# Substitutions in a nanobody against a bacterial nucleotidyltransferase substrate binding protein-like protein

Our target was a bacterial nucleotidyltransferase substrate binding protein-like protein: MPDSDLVRDILEQMLKATYTIQRRFASIQAPADFLASDEGIDRLDAICMQLIAVGESVKNLDKITGGALLSRYPDIEWRRLMGMRDFLSHHYFDLNEQIVYSVCAKHIPQLQQEIARMLKDLAADSGA

Our starting nanobody, numbered sequentially rather than by an antibody scheme, was: QVQLVESGGGLVQPGGSLRLSCAASGFDFIFYGMNWVRQPPGKGLEWVSGIDKSGDSTTYADSVEGRFTIIRDNDKKMVYLQMTSLKTEDTAVYYCARENEPLAFLKKGTFSVEGQGTQVTVSS

Modelled complex:
Amino acid sequence: MPDSDLVRDILEQMLKATYTIQRRFASIQAPADFLASDEGIDRLDAICMQLIAVGESVKNLDKITGGALLSRYPDIEWRRLMGMRDFLSHHYFDLNEQIVYSVCAKHIPQLQQEIARMLKDLAADSGA
Amino acid sequence: QVQLVESGGGLVQPGGSLRLSCAASGFDFIFYGMNWVRQPPGKGLEWVSGIDKSGDSTTYADSVEGRFTIIRDNDKKMVYLQMTSLKTEDTAVYYCARENEPLAFLKKGTFSVEGQGTQVTVSS
Repeated sequence: MPDSDLVRDILEQMLKATYTIQRRFASIQAPADFLASDEGIDRLDAICMQLIAVGESVKNLDKITGGALLSRYPDIEWRRLMGMRDFLSHHYFDLNEQIVYSVCAKHIPQLQQEIARMLKDLAADSGA
Repeated sequence: QVQLVESGGGLVQPGGSLRLSCAASGFDFIFYGMNWVRQPPGKGLEWVSGIDKSGDSTTYADSVEGRFTIIRDNDKKMVYLQMTSLKTEDTAVYYCARENEPLAFLKKGTFSVEGQGTQVTVSS
């Protein structure tokens, strides 16, 4: 039986990671900004670390819920996120600023919205 | 520039098999999911199959599930569509298409057709 406090804690950690990504991305107006300074390069690497952490959290969340939670939120392809650590570690030196920029700009906002909705739904189910 | 070159089409009888190939160049292939789409005569494009960047997740239109298999080879930058049990309604120009965004994890992502396609004709 999944512990609802544990599920909520994992989701809150994932949500915090998406806000951290957004904070680190906030001053980046174009992909080249990542490379314009040592700080930009540090932000790029730090964002990738958060993507890895989110991927591991998704894997753990799916394991402890037996697939029953994530299947209710199909707008995110969760299996792609579960593989993020292995994928990024195998291809890190092929990864470039264009790719990281695209993920931050195009995908992270919707992921954040879905995690927030999952937390809201979880609170409604338990407090009814 | 993104280049997608489809090949392997031809004329086959119903029940036959074909393997389509798509050679990709001009982009970092391993970061993108890939799709096959088709255009039947006189009709618009319809989605056929998709495969994620690692090849671990594949999806199929209901009309082809169980008959078609999408495969990718990241070393060779190739996508394949193995088609079996072909039907006359499978007649179409087949296009390979790249997801527009790298490392995509949204289900409703978009993709672009870049090549000329390859003709598949299934008739007696």

Every structure and binding effect here was computed, not measured.

## P102E

Let's begin in the binder's third complementarity-determining loop, CDR3. The P102E variant was predicted to associate less readily than the running best, at this point the starting design. Pro102 had rested against target Ile99 and Ser102, and with glutamate the complex could not be modelled reliably. Proline stiffens a loop and offers a small nonpolar surface, and a flexible, charged side chain probably gave up both advantages. Proline stayed.

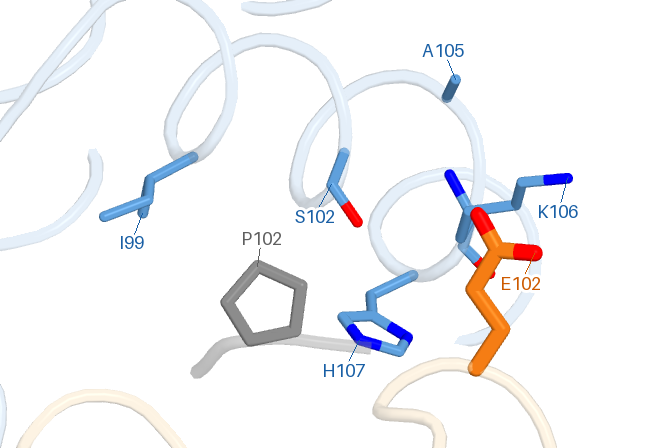
P102E overlaid on the earlier pose, with the old side chain in gray, the new one in orange and target residues, including Ile99 and Ser102, in blue. The close-ups each come from a single predicted structure, whose polar contacts are dashed; a bond that most other predictions lack is treated as absent in the text.

## I30T

Over in CDR1, I30T weakened predicted binding. Ile30 had leaned on His91 in a target helix, whereas the threonine variant had no trustworthy placement. Threonine is branched like isoleucine, but shorter and more polar, so it may have covered the histidine ring less well. The running best kept Ile30.

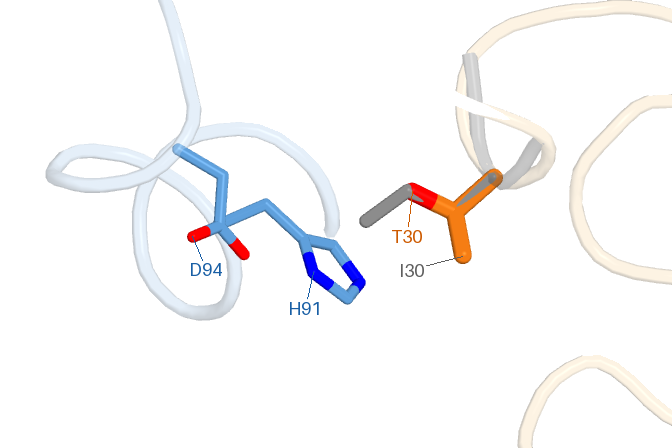
I30T overlaid on the earlier pose, beside target His91 and Asp94.

## F105L

In the F105L variant, back in CDR3, computed recognition of the target was poorer. Consider what Phe105 had been doing: its backbone hydrogen-bonded to the backbone of target Glu77, while it also nestled against Arg80, Leu81, His107 and Leu111. With leucine, the binding geometry was uncertain. Leucine is hydrophobic too, which suggests that the size or flat shape of the ring mattered. Phenylalanine remained.

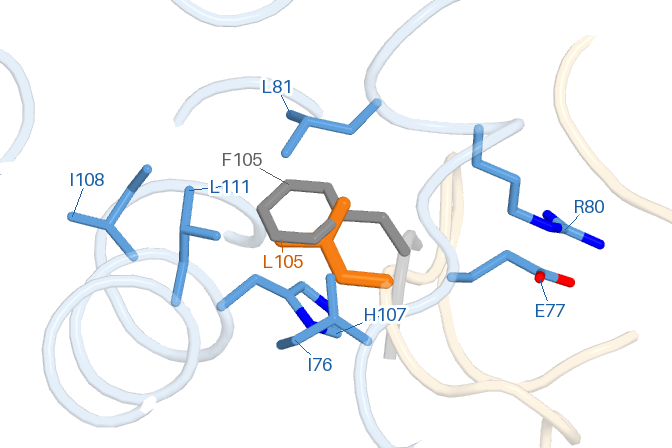
F105L among target Glu77, Arg80, Leu81, His107 and Leu111.

## A104Y

Next door, adding A104Y to the binder was expected to make binding weaker. Ala104 had used its backbone to hydrogen-bond with target Arg80. The tyrosine variant gave no dependable structure, so we can only infer that the bulky ring crowded a stretch of loop that lay close to the target. The substitution was dropped.

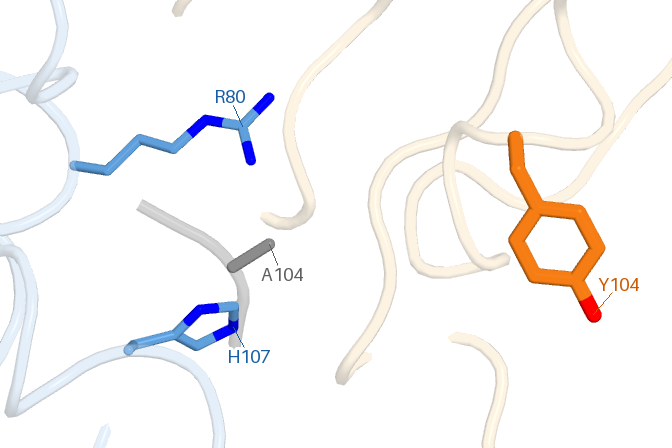
A104Y overlaid on the earlier pose, near target Arg80 and His107.

## F31W

The F31W variant, in CDR1, was predicted to associate about as readily as the running best. Phe31 had touched target Phe87, Asp94, Leu95 and Ile99. Tryptophan kept those neighbors and reached Leu88 and His91 as well. Elsewhere, though, binder Asp28 lost its hydrogen bond to target Asn96, and binder Phe105 lost contact with target Arg80. The gains and losses plausibly cancelled, and Phe31 stayed.

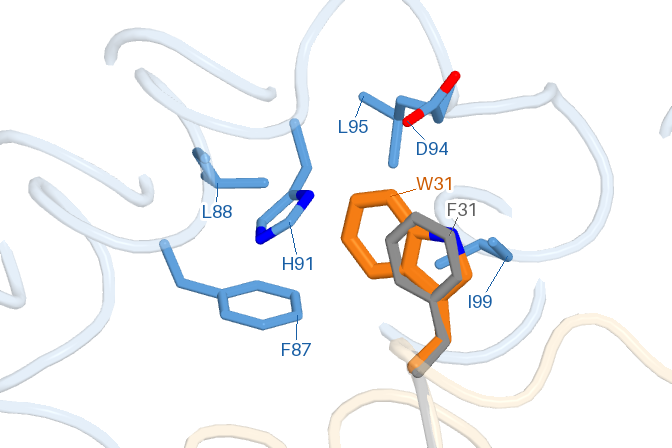
F31W with target Phe87, Leu88, His91, Asp94, Leu95 and Ile99.

## E101H

Returning to CDR3, E101H reduced modelled binding. Glu101 had hydrogen-bonded to target Ser102 and lain against Lys106 and His107. With histidine, no convincing arrangement emerged. Glutamate is a good hydrogen-bond acceptor, and its negative charge may have suited the nearby lysine. Histidine was not carried forward.

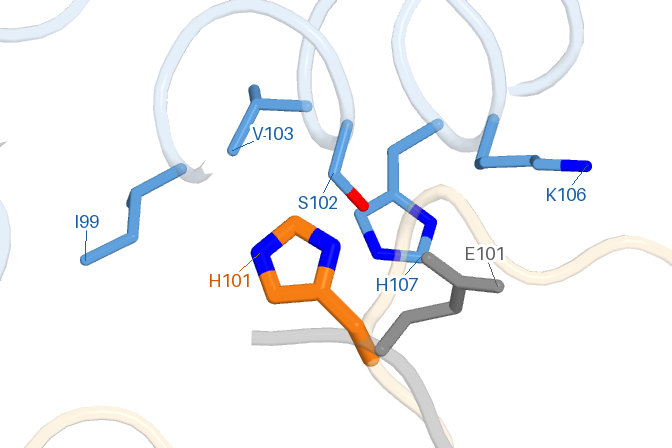
E101H overlaid on the earlier pose, near target Ser102, Lys106 and His107.

## E101Y

In the E101Y variant, predicted recognition was also poorer, and the binder again could not be placed with confidence. Notice that histidine and tyrosine can both form hydrogen bonds, yet neither stood in for glutamate beside target Ser102 and Lys106. The likely lesson is that this spot preferred a flexible acid to a ring. Glu101 was retained.

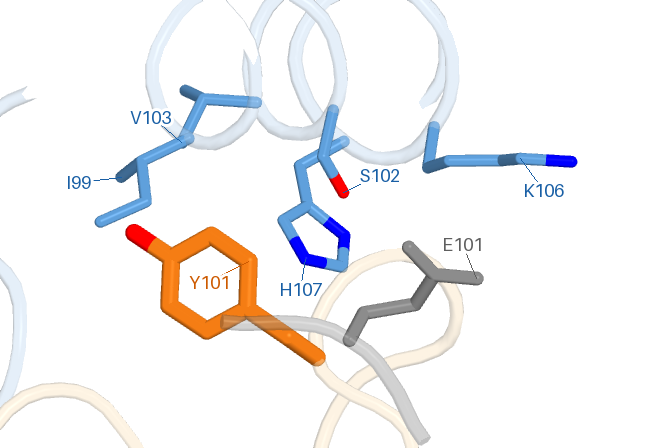
E101Y overlaid on the earlier pose, near target Ser102, Lys106 and His107.

## K53N

Now to CDR2, where adding K53N was expected to make binding tighter. Lys53 had touched target Phe87, and asparagine did the same, while over in CDR3 binder Phe105 gained contact with target Met84. The local contacts don't explain the improvement, although a shorter, neutral side chain may have let the binder settle differently. This variant became the running best.

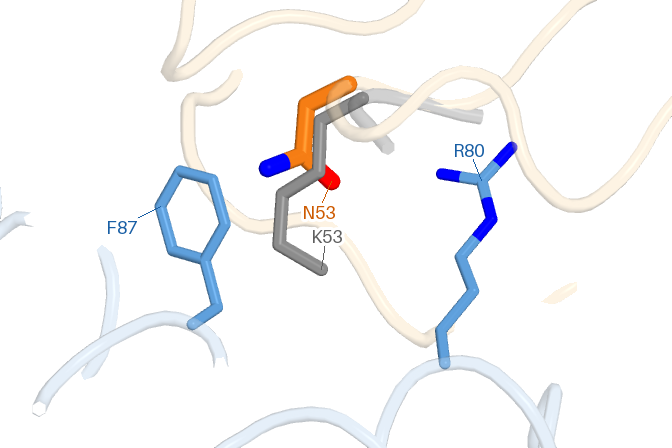
K53N with target Arg80 and Phe87.

## S57V

The S57V variant, also in CDR2, was predicted to associate more readily than the running best. Ser57 had made no lasting contact with the target, but valine lay against Arg79 on a target helix. Remember that arginine has a hydrocarbon stem beneath its charged tip, which could give a small hydrophobic side chain something to rest on. S57V joined K53N in the running best.

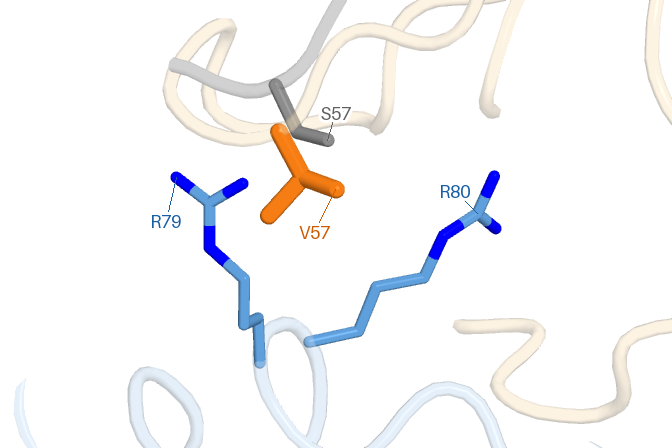
S57V beside target Arg79 and Arg80.

## K107E

K107E, a charge reversal in CDR3, weakened predicted binding. Lys107 had touched Asp75 in a target loop, and their backbones had shared a hydrogen bond. Glutamate preserved all of that and even touched target Pro74, so lost contacts were not the explanation. More likely, a negative charge was unwelcome near target Asp75 and Glu77. Lysine stayed.

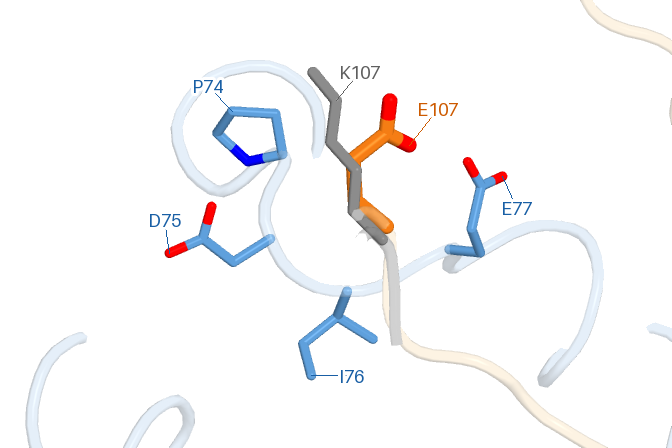
K107E alongside target Pro74, Asp75, Ile76 and Glu77.

## G109R

In the G109R variant, further along CDR3, computed recognition was better. Gly109 had no consistent partner on the target. Arginine reached across to form a salt bridge with target Glu77 and to lie against Arg80. That also brought like charges together, but the salt bridge and added packing apparently outweighed the repulsion. The running best now carried K53N, S57V and G109R.

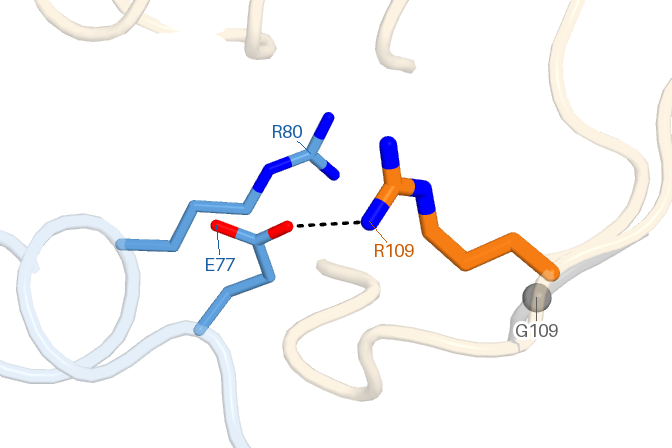
G109R with target Glu77 and Arg80.

## I30H

Adding I30H in CDR1 was expected to leave binding about the same. By now Ile30 touched target Phe87 as well as His91, and histidine kept both while adding Asp94. Think back to threonine: polarity alone probably wasn't its problem, since a larger polar residue was tolerated here, albeit in a later design. With no clear gain, Ile30 remained.

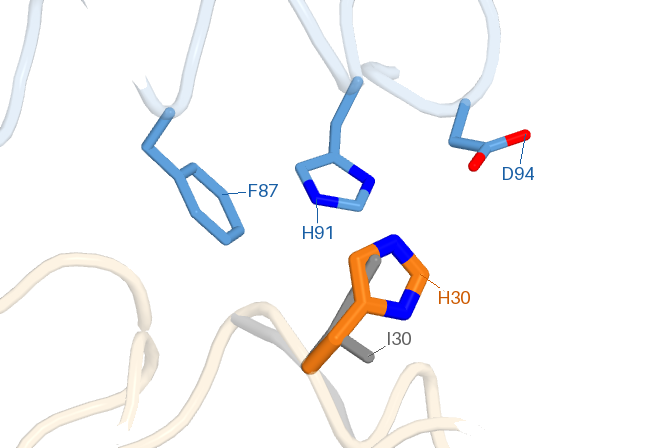
I30H with target Phe87, His91 and Asp94.

## L103S

The L103S variant, in CDR3, was predicted to associate far less readily than the running best. Leu103 had sat among target Met84, Phe87, Ile99 and Val103, a thoroughly hydrophobic patch on the helices. With serine, the docking was uncertain. A small hydroxyl-bearing side chain presumably left that patch poorly covered. Leucine was kept.

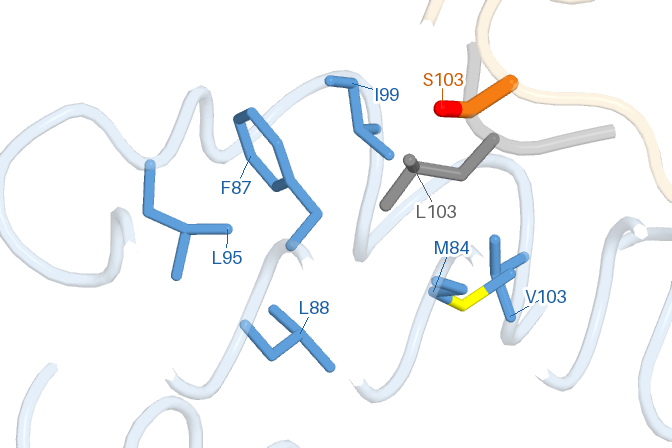
L103S among target Met84, Phe87, Ile99 and Val103.

## L103R

At the same position, L103R greatly weakened modelled binding. No reliable complex emerged to compare with leucine's hydrophobic contacts. Arginine has plenty of length, but it would probably have had to bury a charge among nonpolar side chains. Taken with serine, that suggests a need for hydrophobic bulk. The running best was unchanged.

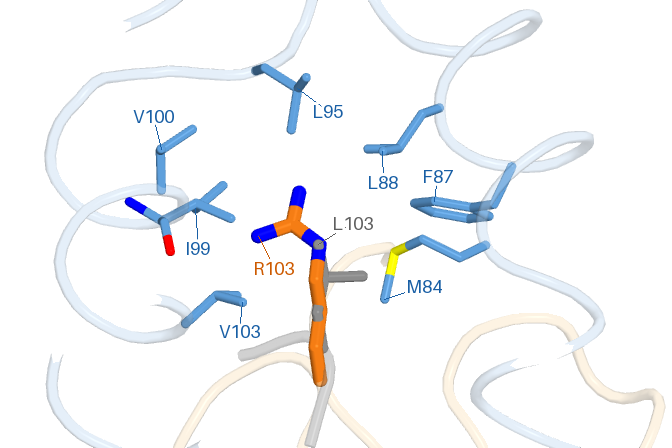
L103R overlaid on the earlier pose, among target Met84, Phe87, Ile99 and Val103.

## F105G

In the F105G variant, predicted recognition was far poorer. Phe105 had been lodged against target Leu81, Met84, His107 and Leu111, with its backbone bonded to that of Glu77. The glycine variant could not be positioned with any certainty. Glycine can still make backbone hydrogen bonds, so the likely costs were the missing ring, as with leucine, and a floppier CDR3. Phe105 stayed.

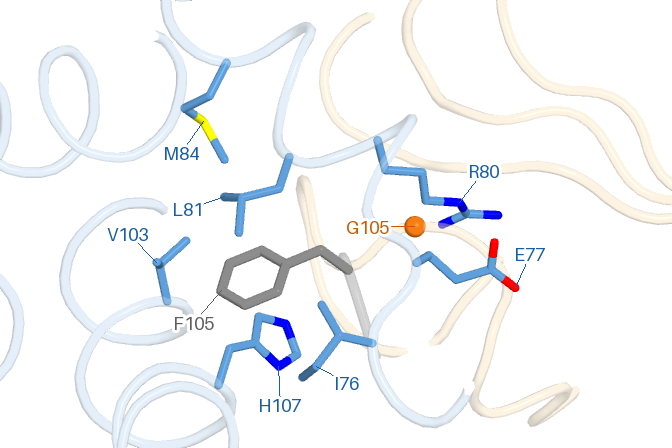
F105G overlaid on the earlier pose, with target Glu77, Leu81, Met84 and His107.

## K53N, S57V and G109R together

The best design overall carried K53N, S57V and G109R. It was predicted to bind far better than the start, and its interface was modelled with confidence.

Its sequence was: QVQLVESGGGLVQPGGSLRLSCAASGFDFIFYGMNWVRQPPGKGLEWVSGIDNSGDVTTYADSVEGRFTIIRDNDKKMVYLQMTSLKTEDTAVYYCARENEPLAFLKKRTFSVEGQGTQVTVSS

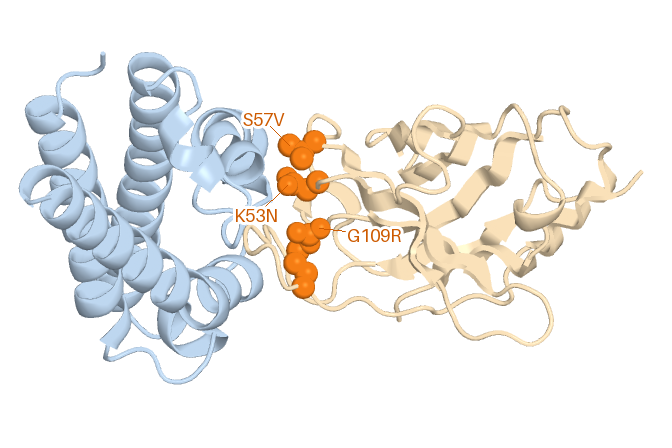
The whole final complex, with the target in pale blue, the binder in pale orange and the K53N, S57V and G109R side chains as orange spheres.

So what did this target want from a binder? Above all, the predictions favored hydrophobic anchors in CDR3: an aliphatic Leu103 against target Met84, Phe87, Ile99 and Val103, and an aromatic Phe105 against Leu81, Met84, His107 and Leu111. Around these they favored an acidic Glu101, a rigid Pro102 and a small Ala104. CDR1 had some latitude, accepting isoleucine or histidine at position 30 and phenylalanine or tryptophan at 31. In CDR2, a neutral Asn53 and a hydrophobic Val57 were preferred.

The predictions also favored complementary charges. In the final model, binder Lys107 and Arg109 both formed salt bridges with target Glu77, and binder Glu99 paired with target Arg80.

They argued against a small polar or charged residue at binder position 103, removing the ring at 105, adding a ring at 101 or 104, threonine at 30, and an acid at 102 or 107. The safest course they suggested was to keep the hydrophobic anchors and seek new contacts from otherwise idle positions, such as 57 and 109.